A binder for this site on an ASCH domain-containing protein from Alphaproteobacteria faces a mixed chemical problem. Greasy side chains, aromatic rings, hydroxyls and both kinds of charge share one surface, and any polar group that the binder shields from water needs a new partner.

The target sequence is: MSLNHKTILISIHSVYSDLIFNKKKTVELRRKFDPALTGSRLMIYSTLPTGAIIGHARIRAVHALPIREIWEKFSEIALINESDFWEYYSGLEQGFAIEIIDPLRFHVPITLNEMRSKYKINPPQSYMFLRGINSELLQYEQR

The starting binder, a 76-residue minibinder, is: DEFDKFFDMTLDEFLLSLAGQFKSLEEFFRWFEANRDNPRFRAVLRKKARQVSGFSLKPIIATMEAFMEYYFRTNQ

This is the structural model for those sequences.
């Protein structure tokens, strides 16, 4: 039982979601994020062409830092090339580095069609909270 | 203008909507070559890259091209 447990559905580019579940990438970078979400469970939607929720993980920590510090501390484990990094954060003084732990890939992904037809949900632009109305999805586990 | 509708879409909505405008992969690439340097289209691509982390224009273009190849292979 977790009284403070939150579950977030997050959209991640297909190439980066593969790196997360292969345990090569342990940090996700964002322009906007909420540090209060530390400890939350993540269900990860891998964008097209994958187009599915492919597994879950947890947030170990959310770091709100100056962009240069994010590069210095996290670039190697975020697995983003340098030109993409500076372009991604262009115009910002501060960004967010999200440490991800315990990645577990589902045996059977939840496809975009199944998300819409069975669970009545669409992938978010960035992330969204999953609430009690999403109870069947919240209880989904790999077998 | 024809690009305005794309700005508020998610990446996946944008890709599906864009693919639906063409009858073939060849038609998409012809359209893309005509539009790749259009500043409004580039602004759309940059916005999609910023929504989902970690992509500049080059990787987002590669993602779009890969999706179009997949889309027309599976929908023919």
């Amino acid at each position: 039982m977790s009284l403070n447990h939150k579950t977030i559905l997050i959209s991640i580019h297909s190439v980066y979601s593969d790196l997360i579940f292969n345990k090569k990438k342990t940090v996700e970078l964002r322009r906007k994020f909420d540090p209060a979400l530390t400890g939350s469970r993540l269900m990860i939607y891998s964008t097209l062409p994958t187009g599915a929720i492919i597994g879950h993980a947890r947030i170990r920590a959310v770091h709100a830092l100056p962009i240069r510090e994010i590069w210095e501390k996290f670039s190697e484990i975020a697995l983003i090339n340098e030109s993409d990094f500076w372009e991604y954060y262009s115009g910002l003084e501060q960004g967010f580095a999200i440490e991800i732990i315990d990645p577990l890939r589902f045996h059977v992904p939840i496809t975009l069609n199944e998300m819409r037809s069975k669970y009545k949900i669409n992938p978010p632009q960035s992330y969204m909270f999953l609430r009690g109305i999403n109870s069947e999805l919240l209880q989904y586990e790999q077998r | 203008d024809e690009f305005d509708k794309f700005f508020d879409m998610t990446l996946d909505e944008f890709l599906l909507s864009l693919a639906g405008q063409f009858k073939s992969l060849e038609e998409f690439f012809r359209w893309f070559e005509a539009n790749r340097d259009n500043p409004r289209f580039r602004a759309v691509l940059r916005k999609k890259a910023r929504q989902v982390s970690g992509f500049s224009l080059k990787p987002i273009i590669a993602t779009m091209e890969a999706f179009m190849e997949y889309y027309f292979r599976t929908n023919q």

The structures here are computed, as is each verdict on whether binding rises or falls, and none has been checked by experiment. Each candidate is compared with the baseline, the best design so far. Mutations are always in the binder, and the residues they contact are the target's.

The first candidate changes threonine 10 to lysine, alanine 49 to serine, glycine 54 to alanine and leucine 57 to lysine. The binder's Thr10 rests on the target's Gln125 and the Gly54 backbone hydrogen-bonds to Tyr16, while Ala49 and Leu57 only graze the surface. The set is predicted to diminish binding and is dropped. No reliable complex emerges, and no single mutation can be blamed.

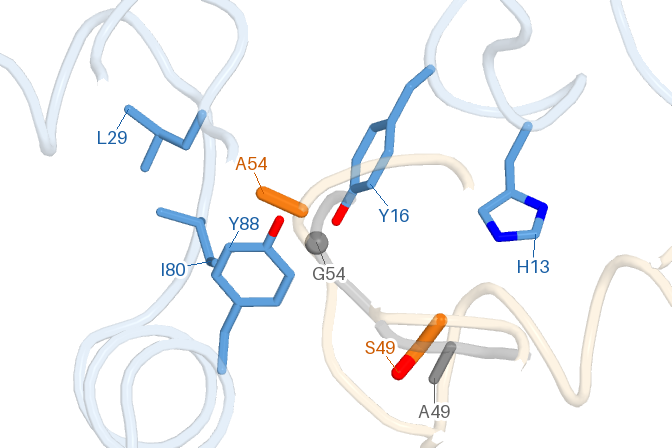
Glycine 54 to alanine and alanine 49 to serine near His13, Tyr16 and Tyr88, with old side chains gray, new ones orange and target residues blue. Each close-up shows one of several predicted models, with close polar atoms joined by dashes; only those that persist from model to model count as bonds in the text.

Next comes phenylalanine 67 to isoleucine, in helix 5, where the ring lies against the target's Leu48 and Pro49. Predicted binding is essentially unchanged, so the baseline stands. Isoleucine reaches the same nonpolar pair, suggesting that this patch does not need an aromatic partner.

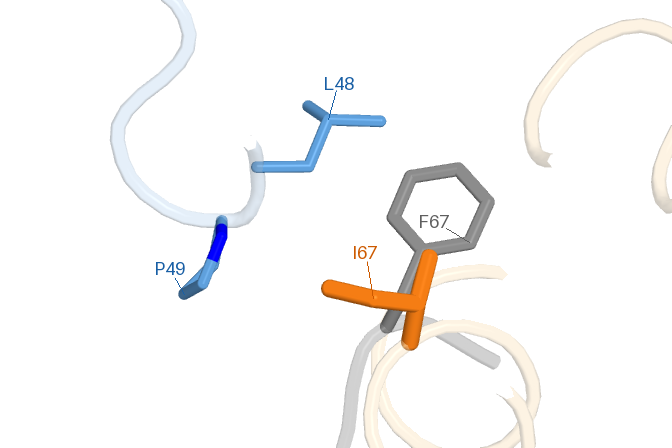
Phenylalanine 67 to isoleucine beside the target's Leu48 and Pro49.

Valine 52 to leucine alters the loop between helices 4 and 5, where valine sits against the target's Ser11, Ile12 and His13. This is predicted to boost binding and becomes the baseline. Leu52 keeps the Ser11 contact and its backbone hydrogen-bonds to Tyr88, while the binder's Leu57 backbone and Thr63 gain hydrogen bonds to Glu87 and His13, respectively. The slightly longer side chain may seat the whole loop better.

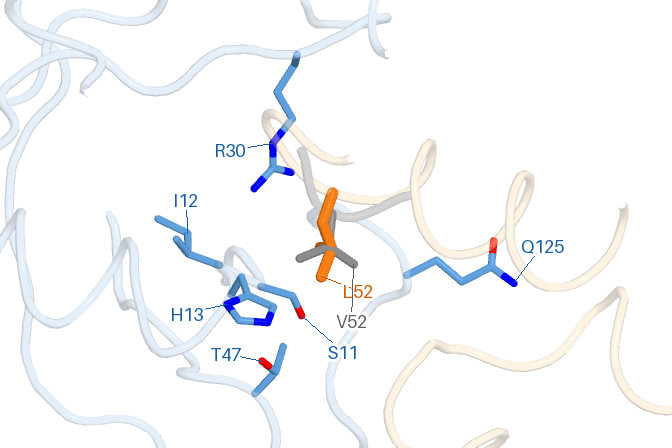
Valine 52 to leucine among the target's Ser11, Ile12, His13 and Thr47.

The following candidate combines lysine 48 to serine, glutamine 51 to aspartate, serine 53 to glycine and threonine 63 to serine. The binder's Lys48 has no lasting contact, Gln51 leans on Gln125, Ser53 hydrogen-bonds to Glu28 and the Leu29 backbone, and Thr63 hydrogen-bonds to His13. Together they are predicted to boost binding, and all are carried forward. Asp51 and Ser63 keep their partners, Gly53 gives up its hydrogen bonds, and Leu52 now reaches the target's Thr47, although some contacts with Asp84 and Glu87 go. Glycine might let the loop settle differently, but the credit cannot be divided.

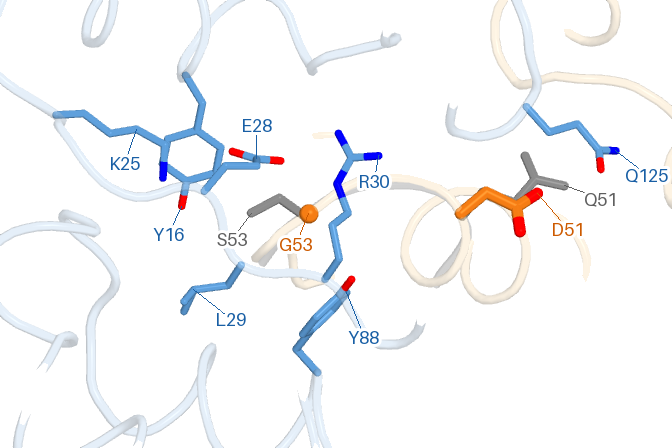
Serine 53 to glycine and glutamine 51 to aspartate, with the target's Glu28, Leu29, Arg30 and Gln125.

Leucine 52 to phenylalanine replaces the side chain now nestled against the target's Ser11 and Thr47. It is predicted to diminish binding sharply and is set aside. The model finds no dependable arrangement, perhaps because a broad, rigid ring does not fit a space that accepts valine and leucine.

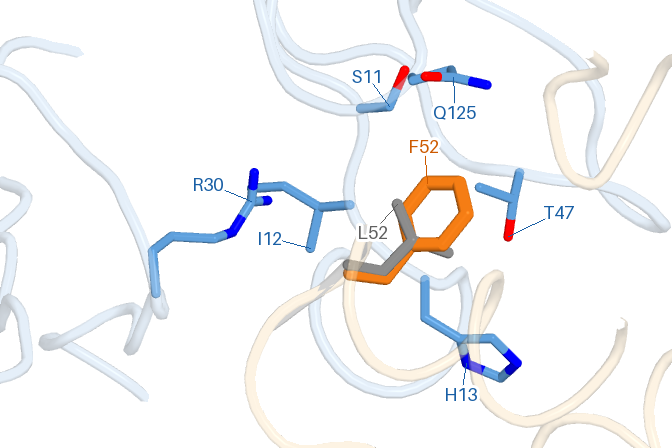
Leucine 52 to phenylalanine near the target's Ser11, Ile12 and Thr47.

In the same loop, glycine 54 to arginine adds a side chain where only the backbone bonds to the target's Tyr16. The mutation is predicted to boost binding and joins the baseline. Arg54 lies along His13 and Tyr16 and forms a salt bridge with Glu28. That packing and charge pairing plausibly outweigh repulsion from the target's nearby Lys25 and Arg30.

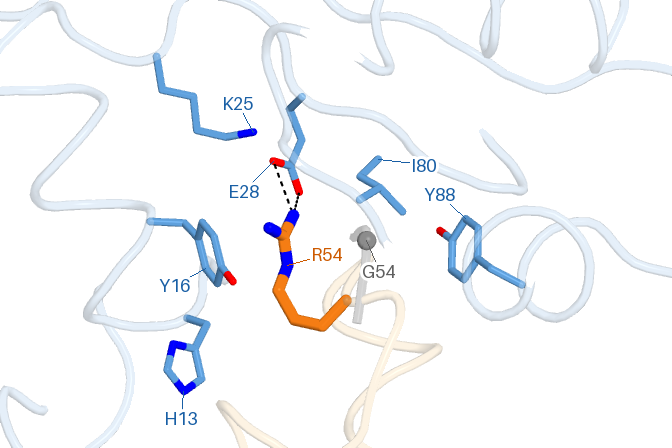
Glycine 54 to arginine with the target's His13, Tyr16, Lys25 and Glu28.

Next door, phenylalanine 55 to proline removes a ring that now touches the target's Leu29, Ile80, Asp84, Phe85 and Tyr88. The change is predicted to diminish binding greatly, so phenylalanine stays. Proline keeps some of these contacts but cannot reach Leu29 or Phe85. With the loop in this arrangement, it probably leaves a hydrophobic recess underfilled.

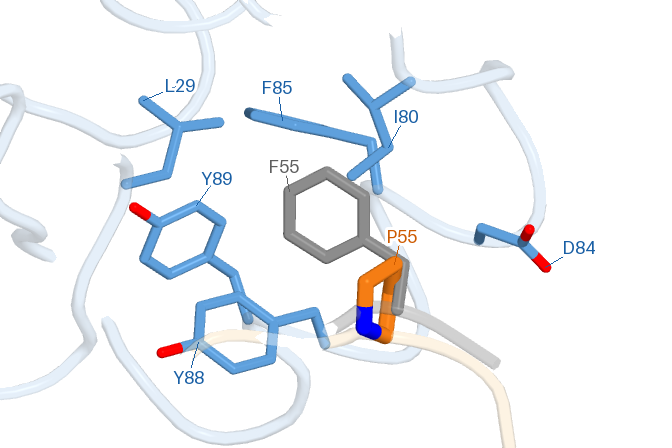
Phenylalanine 55 to proline facing the target's Leu29, Ile80, Phe85 and Tyr88.

Leucine 11 to phenylalanine enlarges a helix 2 residue that has no consistent target contact in this baseline. It is predicted to diminish binding and is not kept. The ring does reach the target's Thr47, so the contacts do not explain the loss.

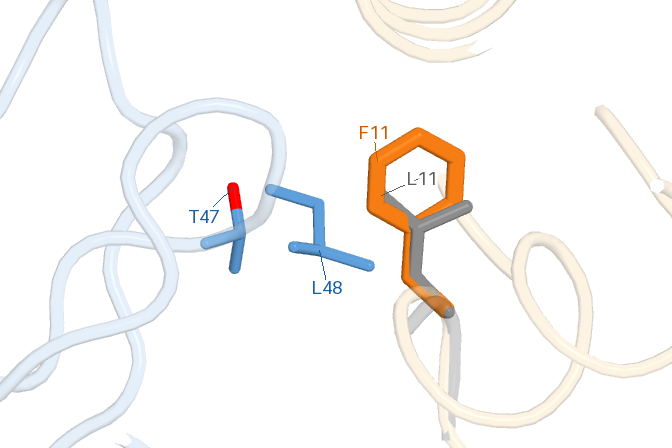
Leucine 11 to phenylalanine near the target's Thr47 and Leu48.

Another candidate joins aspartate 51 to isoleucine, arginine 54 to tyrosine, serine 63 to alanine and alanine 66 to glycine. Asp51 meets the target's Gln125, Arg54 engages His13, Tyr16 and Glu28, Ser63 hydrogen-bonds to His13, and Ala66 brushes Pro49. Predicted binding is greatly diminished, and the baseline holds. No trustworthy complex forms. Losing the arginine's charge or the serine's hydroxyl could contribute, as could a helix-weakening glycine, but these effects are not separated.

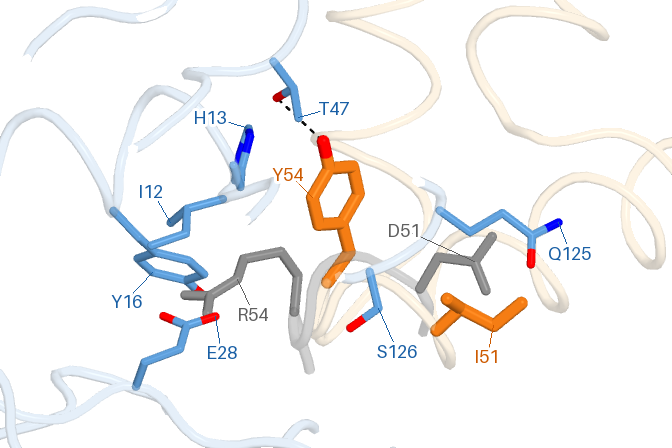
Arginine 54 to tyrosine and aspartate 51 to isoleucine, with the target's His13, Tyr16, Glu28 and Gln125.

Leucine 52 to methionine returns to the residue against the target's Ser11 and Thr47. Modest as it looks, the swap is predicted to diminish binding severely and is discarded. The complex is not confidently modelled. Since methionine and phenylalanine are both greasy, the site seems to require a shape as well: compact and branched.

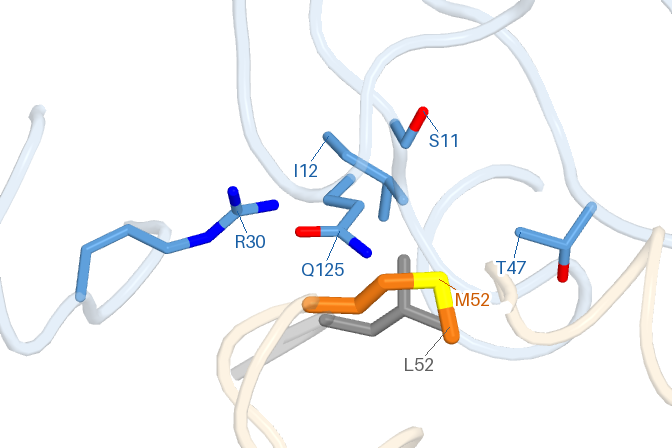
Leucine 52 to methionine near the target's Ser11, Ile12 and Thr47.

Proline 59 to histidine alters a helix 5 residue that rests on the target's Tyr16 and hydrogen-bonds through its backbone to His13. This is predicted to diminish binding steeply, and proline remains. With no reliable structure, the cause is uncertain, but a bulky imidazole may crowd those target rings.

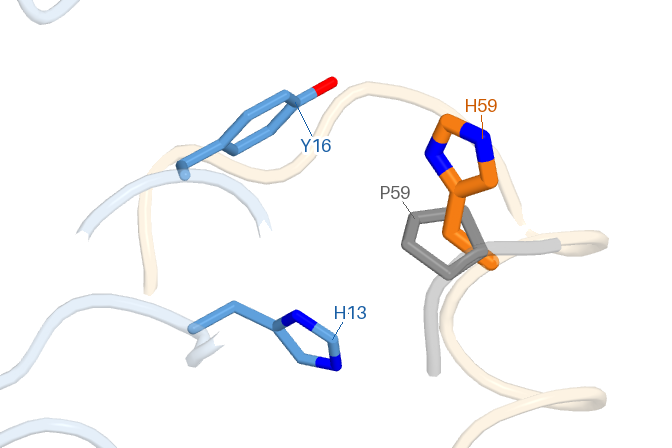
Proline 59 to histidine beside the target's His13 and Tyr16.

Phenylalanine 67 to tryptophan offers a larger ring to the target's Leu48 and Pro49, which phenylalanine already touches. Binding is predicted to stay about level, and the baseline is retained. Tryptophan contacts the same pair, so this spot appears to accommodate bulk without rewarding it.

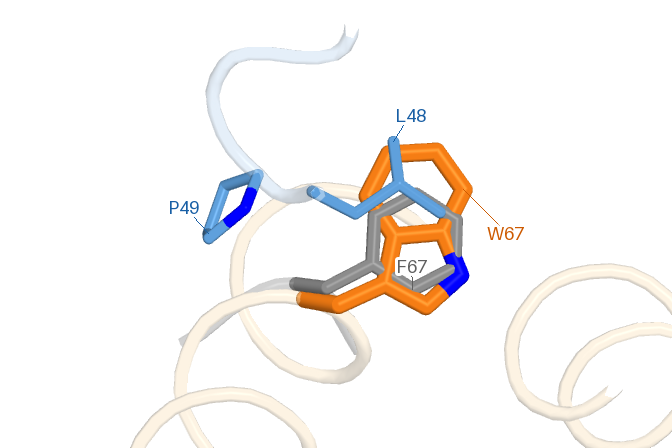
Phenylalanine 67 to tryptophan against the target's Leu48 and Pro49.

Aspartate 12 to glutamine, leucine 16 to proline, alanine 66 to valine and phenylalanine 67 to histidine arrive together. The binder's Asp12 hydrogen-bonds to the target's Tyr45 and Leu48 backbone, Leu16 touches Leu48, Ala66 skims Pro49, and Phe67 covers Leu48 and Pro49. The combination is predicted to diminish binding heavily and is abandoned. It yields no convincing complex. Proline could disrupt helix 2 and glutamine could disturb the hydrogen bonds, though neither is tested alone.

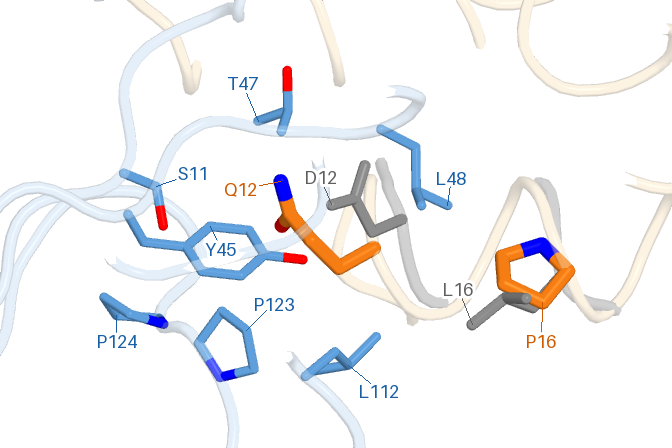
Aspartate 12 to glutamine and leucine 16 to proline, laid onto the baseline's pose near the target's Tyr45, Thr47 and Leu48.

Tyrosine 70 to lysine changes a helix 5 residue with no persistent target contact. It is predicted to boost binding and enters the baseline. Lys70 hydrogen-bonds to the backbone of the target's Pro49, a flexible amine being a likely good match for that carbonyl. The binder's Arg54 also trades its Glu28 salt bridge for hydrogen bonds to Tyr16 and the Leu79 backbone, so the gain may not be entirely local.

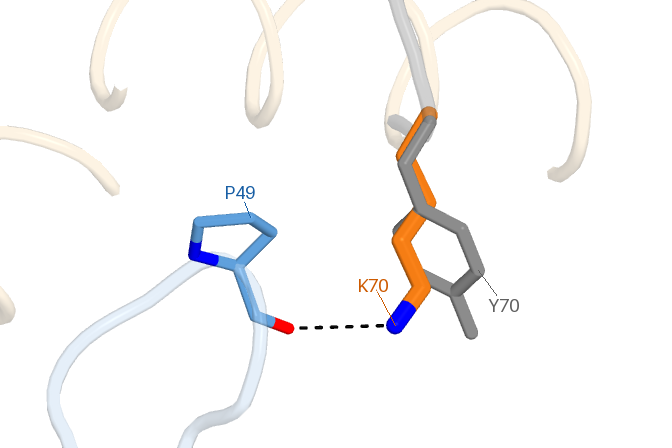
Tyrosine 70 to lysine beside the target's Pro49.

Serine 63 to arginine replaces the hydroxyl that bonds to the target's His13. Here the prediction is greatly diminished binding, and serine is kept. No credible complex results. Threonine and serine both make this bond, suggesting room for a short polar group but not a long, charged one.

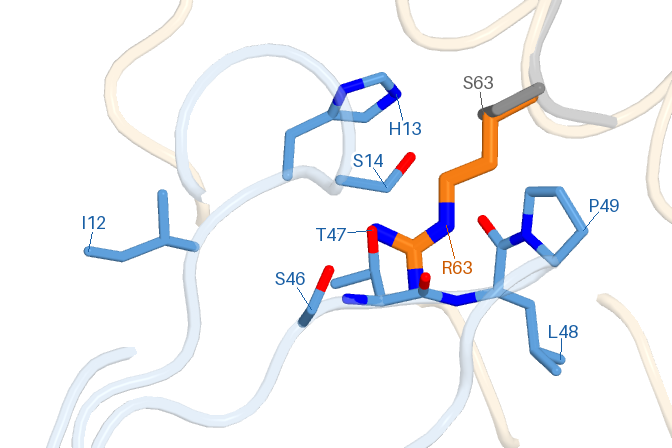
Serine 63 to arginine, laid onto the baseline's pose near the target's His13, Thr47 and Leu48.

Leucine 11 to phenylalanine is tried on the updated baseline, where leucine lightly brushes the target's His13 and Thr47. This time it is predicted to diminish binding markedly, and leucine stays. The ring again meets Thr47, while Arg54 regains its salt bridge but loses its hydrogen bonds to Tyr16 and Leu79. Extra bulk may shift how the binder sits.

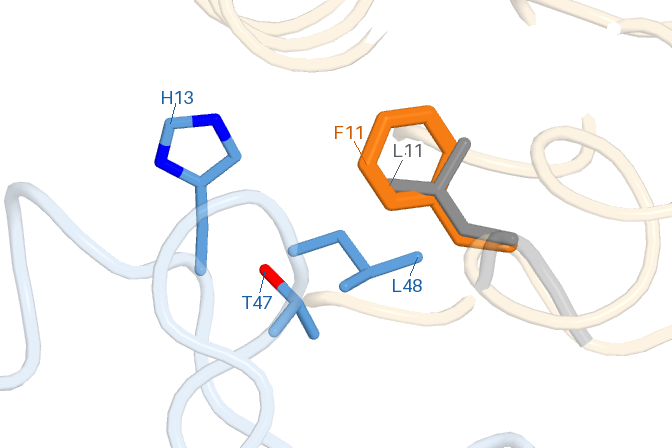
Leucine 11 to phenylalanine near the target's His13, Thr47 and Leu48.

The next candidate carries leucine 52 to lysine, glycine 53 to serine, isoleucine 60 to valine and phenylalanine 67 to tyrosine. Leu52 contacts the target's Ser11, His13 and Thr47, and Phe67 contacts Leu48 and Pro49, while Gly53 and Ile60 make only glancing contacts. The group is predicted to diminish binding drastically and is rejected. No reliable pose is found. Lysine is a natural suspect, given the sensitivity of position 52, but it is not isolated.

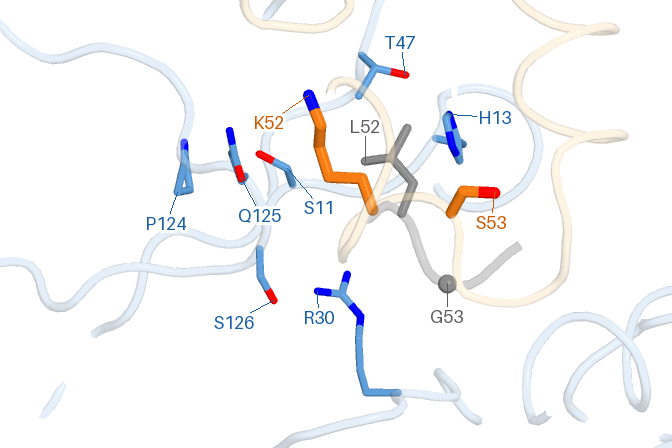
Leucine 52 to lysine and glycine 53 to serine, with the target's Ser11, His13, Arg30 and Thr47.

Arginine 54 to glycine is then combined with phenylalanine 55 to proline, proline 59 to aspartate and phenylalanine 67 to alanine. Arg54 bonds to the target's Tyr16 and Leu79 backbone, Phe55 lies on Asp84, Glu87 and Tyr88, the Pro59 backbone bonds to His13, and Phe67 covers Leu48 and Pro49. This set is predicted to boost binding and becomes the baseline. The Gly54 backbone bonds to Tyr16 again, Pro55 rests on His13 and Tyr16, Asp59 touches Val15, and Ala67 retains both partners. Proline 55 was costly beside arginine, so glycine may permit a loop shape that suits it, although no single mutation can take the credit.

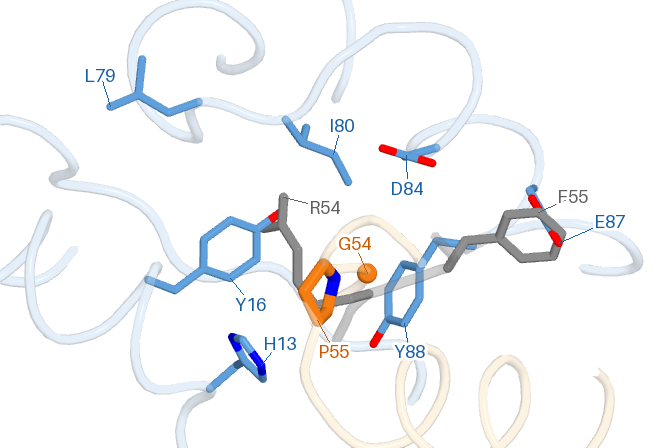
Arginine 54 to glycine and phenylalanine 55 to proline, with the target's His13, Tyr16, Asp84 and Tyr88.

That candidate is the best overall, with a confidently modelled interface and far stronger predicted binding than the starting design.

Its sequence is: DEFDKFFDMTLDEFLLSLAGQFKSLEEFFRWFEANRDNPRFRAVLRKSARDLGGPSLKDIIASMEAAMEKYFRTNQ

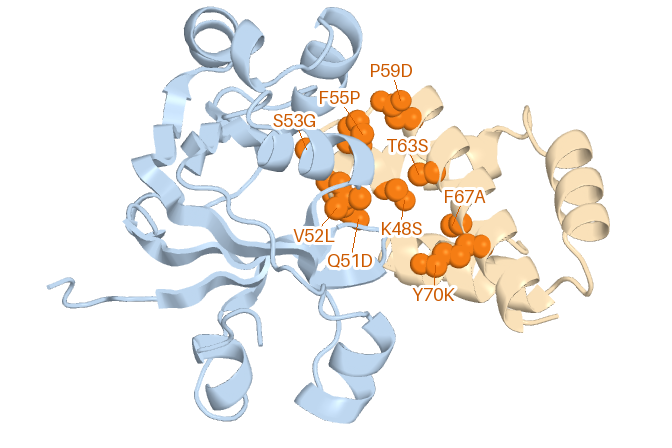
The whole final complex, with the target pale blue, the binder pale orange and side chains that differ from the start as orange spheres.

The predictions favor a compact, branched hydrophobe at binder position 52, best of all leucine, against the target's Ser11 and Thr47. They favor a small hydroxyl at 63 for His13 and lysine at 70 for the Pro49 backbone. Positions 54 and 55 are best chosen together: arginine with phenylalanine serves, while the best design presents glycine and proline to the target's Tyr16 and His13, alongside Asp59 on Val15.

The target's Leu48 and Pro49 suit nonpolar cover from the binder's Leu15, Leu16, Ala66 and position 67, where size seems to matter little. The binder's Asp12 bonds to Tyr45 and the Leu48 backbone, Arg46 pairs with Glu87, and Asp51 bonds to Gln125, though none is tested alone. The predictions argue against phenylalanine or methionine at 52, phenylalanine at 11, histidine at 59, arginine at 63, and proline at 55 as a lone change beside Arg54.